The target was the HIRAN protein from Prolixibacteraceae.

Target sequence: MNRFDFIKRIFLSGAAALVAKHAGAGVPERTTEIYLNSPYIAGFKYYNGSELEKHLKKNDELTLQRQPENPHDYFAVEVFRKNQKLGYLPRTDNKIVARMMDQGVKVKARIRSIDPEAQPFKRVKIRVYSEIKTGKM

Starting minibinder: MSYIEIMKELLKDPRVSEGRKEQIRDILEKLKEHGISSDEEIENTEFGPIVPIVIEVILEEVKEADQ

Computed backbone of the complex, before any changes:
Amino acid sequence: MNRFDFIKRIFLSGAAALVAKHAGAGVPERTTEIYLNSPYIAGFKYYNGSELEKHLKKNDELTLQRQPENPHDYFAVEVFRKNQKLGYLPRTDNKIVARMMDQGVKVKARIRSIDPEAQPFKRVKIRVYSEIKTGKM
Amino acid sequence: MSYIEIMKELLKDPRVSEGRKEQIRDILEKLKEHGISSDEEIENTEFGPIVPIVIEVILEEVKEADQ
Repeated sequence: MNRFDFIKRIFLSGAAALVAKHAGAGVPERTTEIYLNSPYIAGFKYYNGSELEKHLKKNDELTLQRQPENPHDYFAVEVFRKNQKLGYLPRTDNKIVARMMDQGVKVKARIRSIDPEAQPFKRVKIRVYSEIKTGKM
Repeated sequence: MSYIEIMKELLKDPRVSEGRKEQIRDILEKLKEHGISSDEEIENTEFGPIVPIVIEVILEEVKEADQ
């Protein structure tokens, strides 16, 4: 058995880690960003994107919202700017973000680039990341 | 086998996508920067839910590629 097959057997057997939480009283707030992915916004043309495109700029902050009730994609994640929907994370790369959010991980996004000459499905690239506290008890 | 050992093994696996390897390298760098090196230490920080999810997603992606 190679090491990869060994790892698969351990993790696929459902190794849910016991999480011992400590109260974070008296806070030194050390935080870091953990990179998740850098997708293009899907459905950008269909939603408010065409009206908002000229107001979007690099590093604009975006918010994400889980939509588990989506009848076409259980892992759907909506993308918003200032409460206006821009589209979705693409179905080909949304599962990791959806699972993170469902576990209570804080997930954020910001615009990485805008290419107004590109087709709509490659027009707005975003960076998706988690901002986490790194302090020990 | 520790979480860190698992992630280092996944970095060596050619079936793991470059995007996922970038993700692993970022996590390993951040753990080192913050002096976090054991599973217990990982589980006592907000890395705790992140690390297993990343590993599970990678394993599923490799399994799907193998059929």

All structures and outcomes here were predicted by computer, and none has been tested experimentally.

With tryptophan in place of the binder's Glu9 and proline in place of Glu60, predicted binding deteriorated sharply against the starting design, which served as the first template. Glu9, in the first helix, had rested against the target's Arg3 and Ile7, while Glu60, in the fourth, had formed salt bridges with the target's Lys95 and Arg99. Neither replacement kept a stable contact, and the binder moved. Proline lacks a charge and tends to disrupt helices, though either change could have contributed.

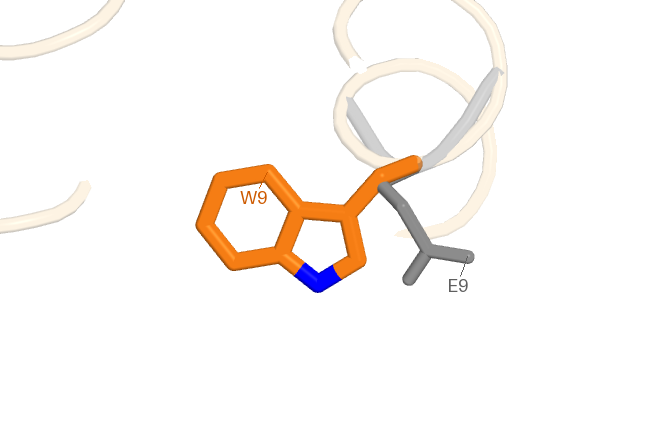
Tryptophan in place of Glu9, with the old side chain gray and the new one orange; target residues, blue in the close-ups, are too distant to be drawn here. Dashes in these pictures mark polar contacts in a single prediction; the text counts only contacts that most of the models share.

The variant with lysine in place of Arg15 and histidine in place of Glu60 was predicted to be a much weaker binder than the template. Arg15, in a loop, had touched the target's Phe4 while sitting near the similarly charged Lys8. Both new residues lost touch with the target, and the binder shifted. Histidine cannot supply the negative charge that Lys95 and Arg99 had paired with, a plausible part of the loss.

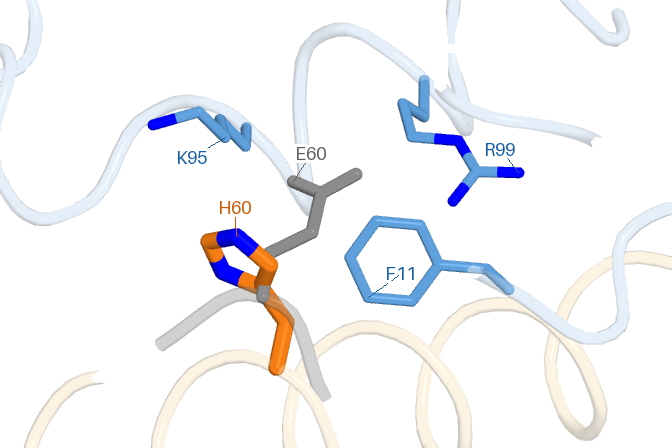
Histidine in place of Glu60, with the target's Phe11, Lys95 and Arg99.

Alanine in place of Glu46, computed against the template, came out negative for binding. This loop glutamate had lain against the target's Ile132 and Lys133 and hydrogen-bonded to the backbone of Lys133. Alanine reached only Ile132, and the binder settled differently, suggesting that the bond helped anchor the loop to this target strand.

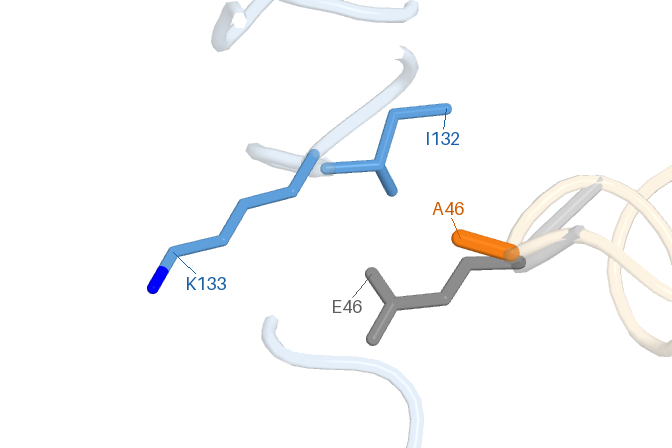
Alanine in place of Glu46, with the target's Ile132 and Lys133.

Tyrosine in place of Glu46 left the binder's predicted hold much looser than the template's. The tyrosine touched Lys133 but lost Ile132 and the hydrogen bond, and the binder moved. Although tyrosine has a polar hydroxyl, its long, rigid ring probably could not put it where the glutamate's oxygens had been.

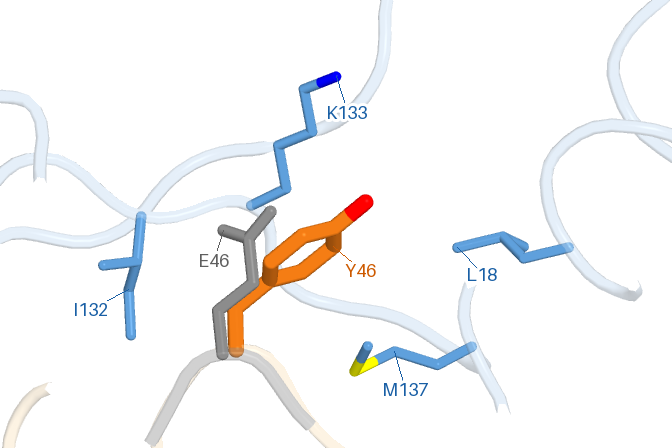
Tyrosine in place of Glu46, with the target's Leu18, Ile132, Lys133 and Met137.

With tryptophan in place of Ile50, predicted binding went far down. Ile50, in the fourth helix, had nestled among the target's Ile34, Met100, Val105 and Ile132. Tryptophan may have been too bulky for that hydrophobic pocket, but the variant's placement on the target was too uncertain to read its contacts.

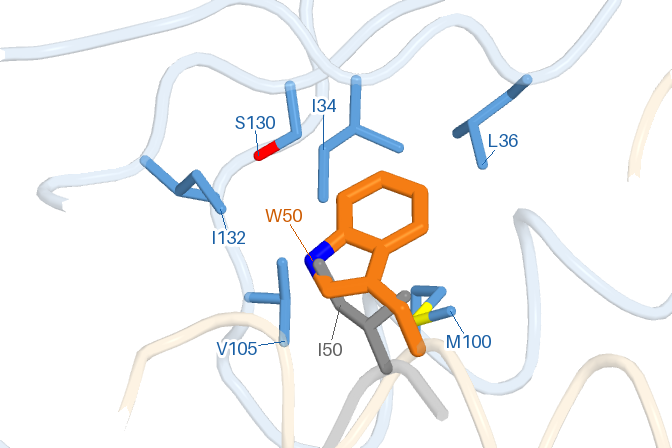
Tryptophan in place of Ile50, with the target's Ile34, Leu36, Met100, Val105, Ser130 and Ile132.

For threonine in place of Pro52, predicted binding improved over the template. The proline had only grazed the target's Phe11, and threonine made no lasting contact, so the contacts at this position do not explain the gain. Removing a proline may have relaxed the fourth helix. Elsewhere, the binder's Gln23 gained a hydrogen bond to the backbone of the target's Leu36. This variant became the template.

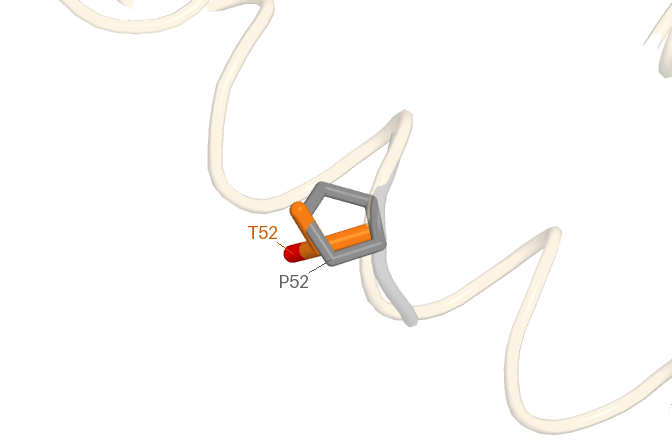
Threonine in place of Pro52, with no target residue near enough to be drawn.

The variant with asparagine in place of His34 and leucine in place of Glu43 was about equal to the new template in predicted binding. His34, in the second helix, had touched the target's Thr32 and Thr134; asparagine gave up Thr32 but hydrogen-bonded to Thr134. Position 43, in the third helix, went from no regular contact to brushing the target's Leu18. These modest exchanges were not carried forward.

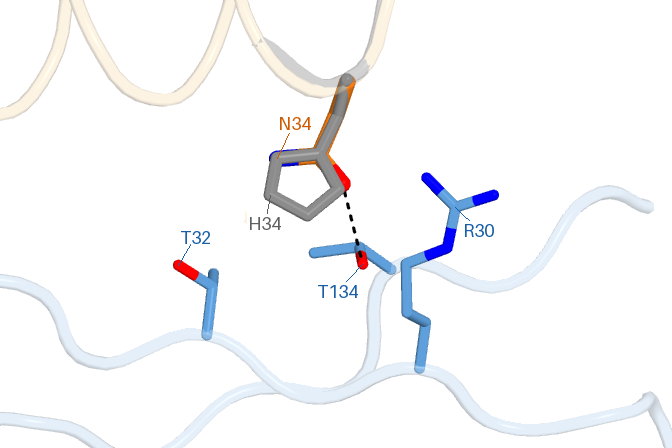
Asparagine in place of His34, with the target's Arg30, Thr32 and Thr134.

Aspartate in place of Glu22 together with leucine in place of Glu46 gave a strongly negative computed outcome against the template. In the second helix, the shorter aspartate no longer reached the target's Tyr35. Leucine kept Ile132 but lost Lys133, having no polar group to bond with its backbone. The binder's Ile50 also slipped away from Val105, and the blame cannot be divided between the changes.

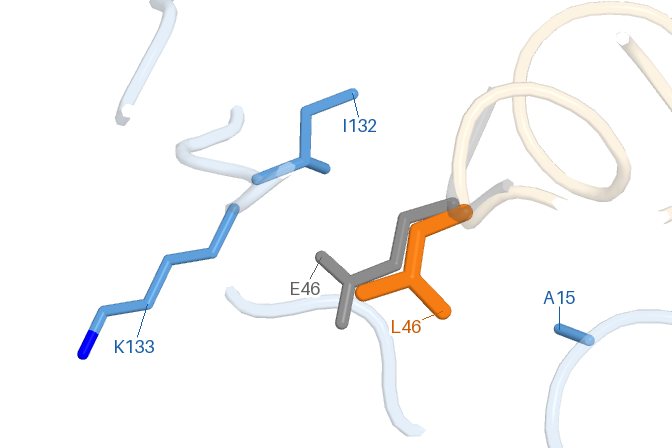
Leucine in place of Glu46, with the target's Ala15, Ile132 and Lys133.

Lysine in place of Glu60 loosened the predicted hold relative to the template. The salt bridges to the target's Lys95 and Arg99 disappeared, and a positive charge now sat close to Arg99. Trading attraction for repulsion was the likely cost.

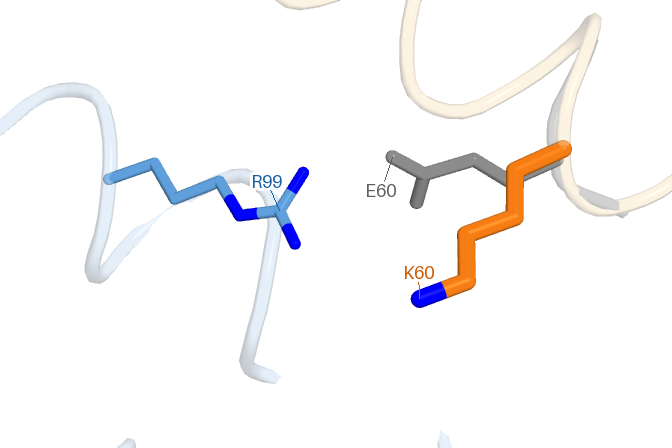
Lysine in place of Glu60, with the target's Arg99.

With valine in place of Lys30 and tyrosine in place of Glu46, predicted binding fell well below the template's. Lys30, in the second helix, had hydrogen-bonded to the backbone of the target's Glu33 and leaned on Ile34; valine retained only the Ile34 contact. Tyrosine touched both Ile132 and Lys133 this time, still without the hydrogen bond. The binder shifted, and new contacts elsewhere apparently could not make up for the missing bonds to the target's backbone.

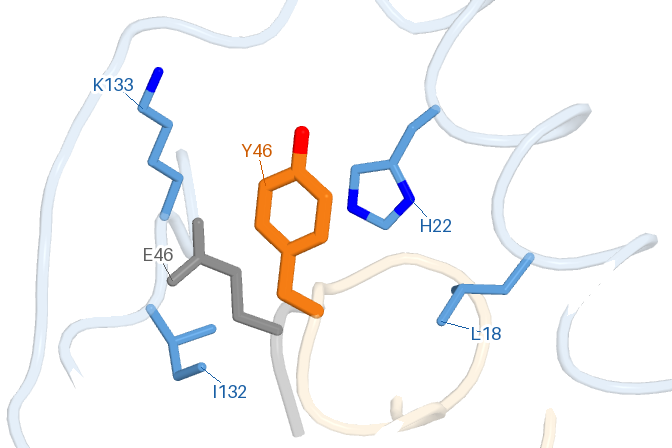
Tyrosine in place of Glu46, with the target's Leu18, His22, Ile132 and Lys133.

For glutamine in place of Asn44, predicted binding stayed essentially unchanged, and the template stood. This third-helix residue bonded to the target's Met137 backbone to backbone, an interaction that needs no particular side chain and survived the change. The longer glutamine also reached Lys136, to no evident benefit.

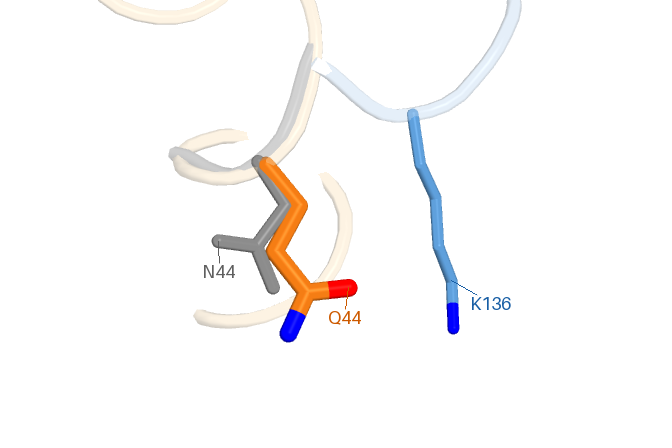
Glutamine in place of Asn44, with the target's Lys136.

The variant with serine in place of Thr45 and tyrosine in place of Glu46 was a weaker predicted binder than the template. Thr45, in the loop, had skimmed the target from Thr134 to Met137, whereas serine skimmed only Met137. Tyrosine lay against Lys133 and Met137, again without the hydrogen bond, and the binder's Phe47 lost Thr134. The drop was in keeping with the earlier tyrosine variants, though less severe.

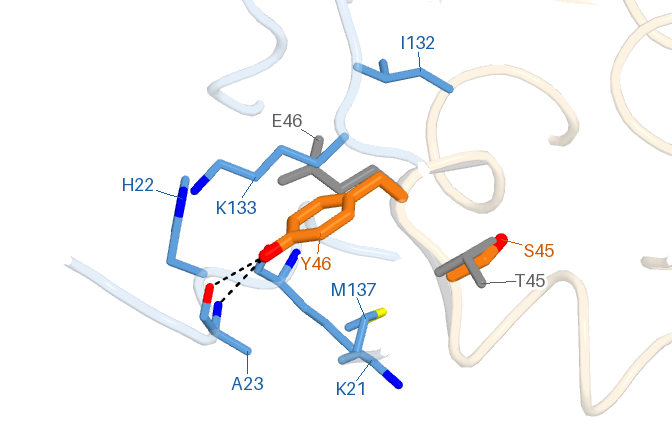
Serine in place of Thr45 and tyrosine in place of Glu46, with target residues including Ile132, Lys133 and Met137.

Valine in place of Ile27 with isoleucine in place of Glu46 was computed to be far worse for binding than the template. Ile27, in the second helix, had made only slight contact with the target's Ile34, and valine lost it. Isoleucine at 46 behaved as leucine had, keeping Ile132 while losing Lys133 and its backbone bond. The binder's Ile50 again parted from Val105.

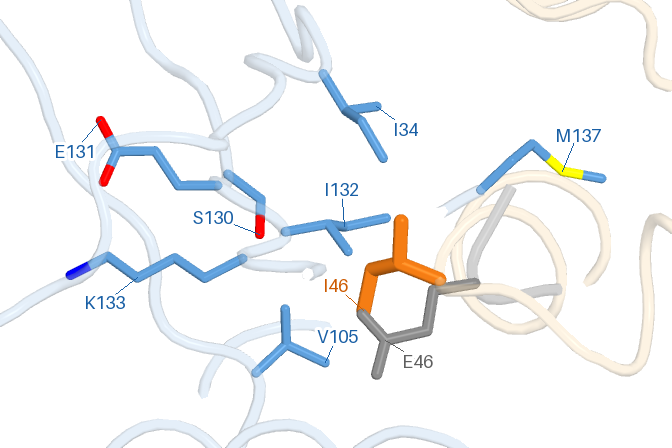
Isoleucine in place of Glu46, with target residues including Ile34, Val105, Ile132 and Lys133.

Aspartate in place of Glu60 left the predicted hold looser than the template's. It preserved the negative charge and the salt bridge to the target's Lys95, but no longer paired with Arg99. Since aspartate is a methylene shorter than glutamate, reach seemed to matter here as well as charge.

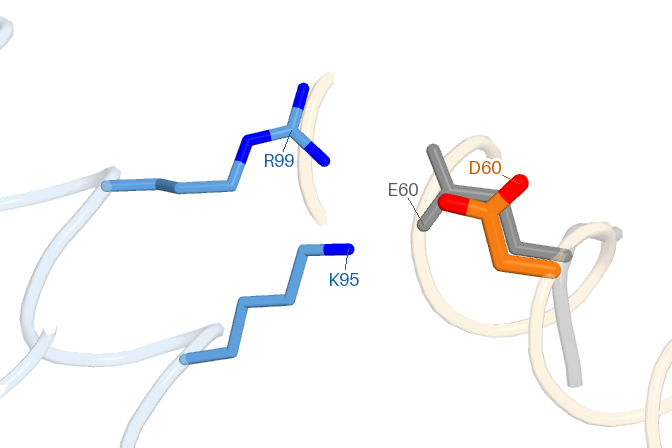
Aspartate in place of Glu60, with the target's Lys95 and Arg99.

With leucine in place of Ile50, predicted binding went down from the template. Leucine still met the target's Ile34, Met100 and Ile132 but missed Val105, and the binder's Ile53 lost the target's Gln103. Gains around binder positions 45 to 47 did not compensate. The two side chains are the same size and branch differently, so the pocket appeared sensitive to shape.

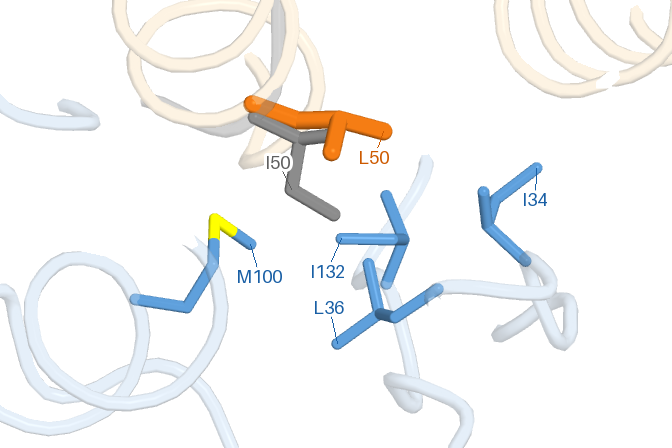
Leucine in place of Ile50, with the target's Ile34, Leu36, Met100 and Ile132.

For leucine in place of Thr45, predicted binding held about level, so the template was kept. Leucine still grazed the target's Thr134 and Gly135, and brushed Lys21 instead of Lys136 and Met137. With such glancing contacts, a hydrophobic side chain probably had little surface to bury.

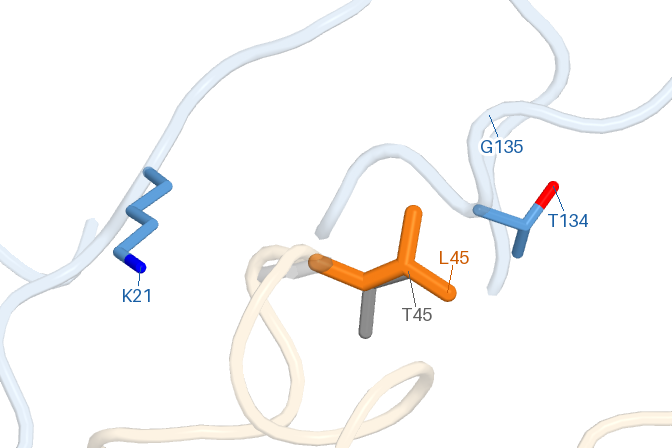
Leucine in place of Thr45, with the target's Lys21, Thr134 and Gly135.

The variant with methionine in place of Gln23 and asparagine in place of His34 was predicted to bind more strongly than the template. Gln23, in the second helix, had touched the target's Tyr35 and Leu36 and bonded to the Leu36 backbone. Methionine gave up that bond and Tyr35 but bridged Leu36 and Ile96, hydrophobic neighbors that suit its flexible, nonpolar chain. Asn34 again hydrogen-bonded to Thr134, and the binder repositioned. Its earlier neutral pairing hints that methionine mattered more, but neither change was tried alone. Both joined Thr52 in the template.

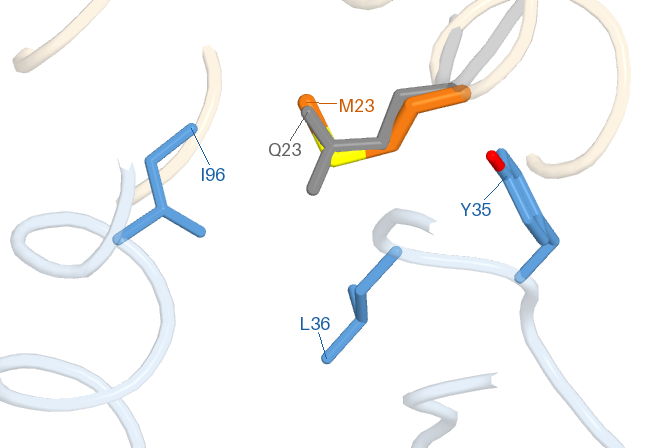
Methionine in place of Gln23, with the target's Tyr35, Leu36 and Ile96.

Valine in place of Ile27 plus glutamine in place of Glu46, computed against this template, came out roughly flat and was not adopted. Valine brushed the target's Ile34 as isoleucine had. Glutamine kept the contacts with Ile132 and Lys133, including the backbone hydrogen bond. This suggested that position 46 needed glutamate's length and a hydrogen-bonding tip more than its charge. It also pointed to Ile46 as the likelier problem in the earlier Val27 variant, although the templates differed.

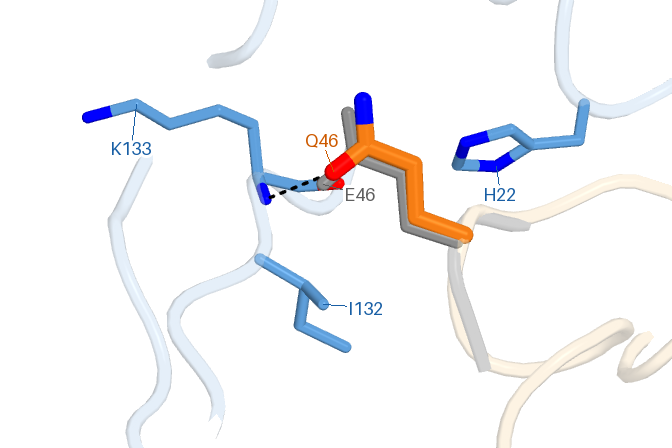
Glutamine in place of Glu46, with the target's His22, Ile132 and Lys133.

Phenylalanine in place of Glu22 and tyrosine in place of Ile50 left the predicted hold far looser than the template's. Phenylalanine stayed against the target's Tyr35. Tyrosine kept all of isoleucine's partners, added Leu36 and hydrogen-bonded to Ser130, while the binder shifted. These richer contacts do not explain the loss. The ring may have crowded the pocket, as suspected for tryptophan, but Phe22 could also have contributed.

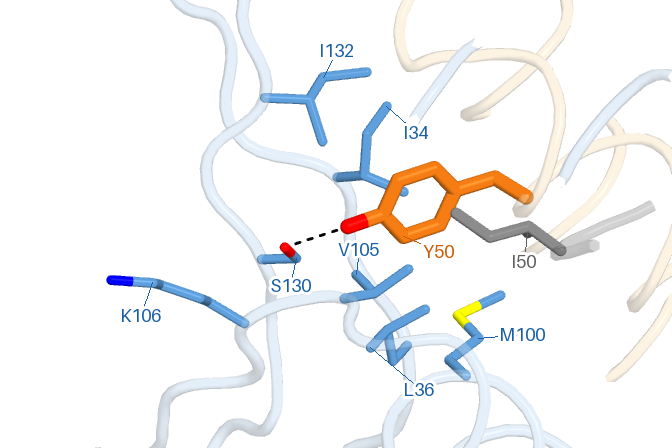
Tyrosine in place of Ile50, with target residues including Ile34, Leu36, Met100, Val105, Ser130 and Ile132.

The best design overall had methionine in place of Gln23, asparagine in place of His34 and threonine in place of Pro52. It was predicted to bind far better than the starting design, with a confidently modelled interface.

Final sequence: MSYIEIMKELLKDPRVSEGRKEMIRDILEKLKENGISSDEEIENTEFGPIVTIVIEVILEEVKEADQ

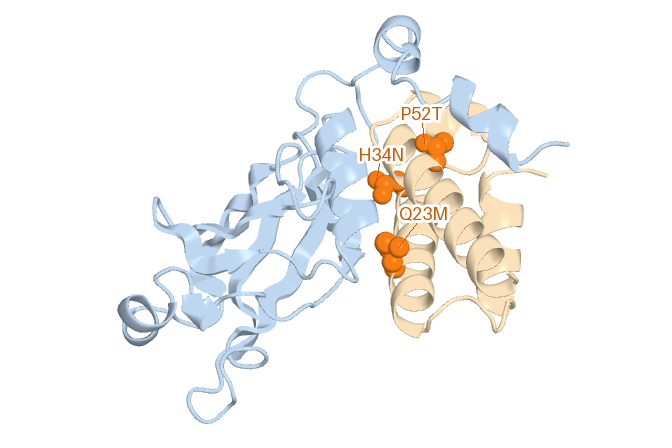
The whole final complex, with the target pale blue, the binder pale orange and the side chains that differ from the start as orange spheres.

For this target, the predictions favored a closely fitted hydrophobic center. The binder's Ile50 filled the pocket formed by the target's Ile34, Met100, Val105 and Ile132, flanked by the binder's Phe47, Pro49 and Ile53, which were never varied. Methionine at 23 covered the target's Leu36 and Ile96, and came with a predicted gain when paired with Asn34. Threonine was preferred to proline at 52, apparently for indirect reasons.

Around that center, the predictions favored polar side chains with enough reach: glutamate, or probably glutamine, at 46 to bond with the target's Lys133 backbone, and glutamate at 60 to pair with its Arg99. The best design also used Asp26 and Lys30 to bond with the backbone of the target's Tyr35 and Glu33, and Arg20 and Glu56 for salt bridges to its Asp93 and Arg99, though none of these was tested alone. Positions 44 and 45 tolerated glutamine and leucine respectively, without gain. The predictions argued against aromatic rings or even leucine at 50, nonpolar or aromatic side chains at 46, and shortening or reversing the negative charge at 60.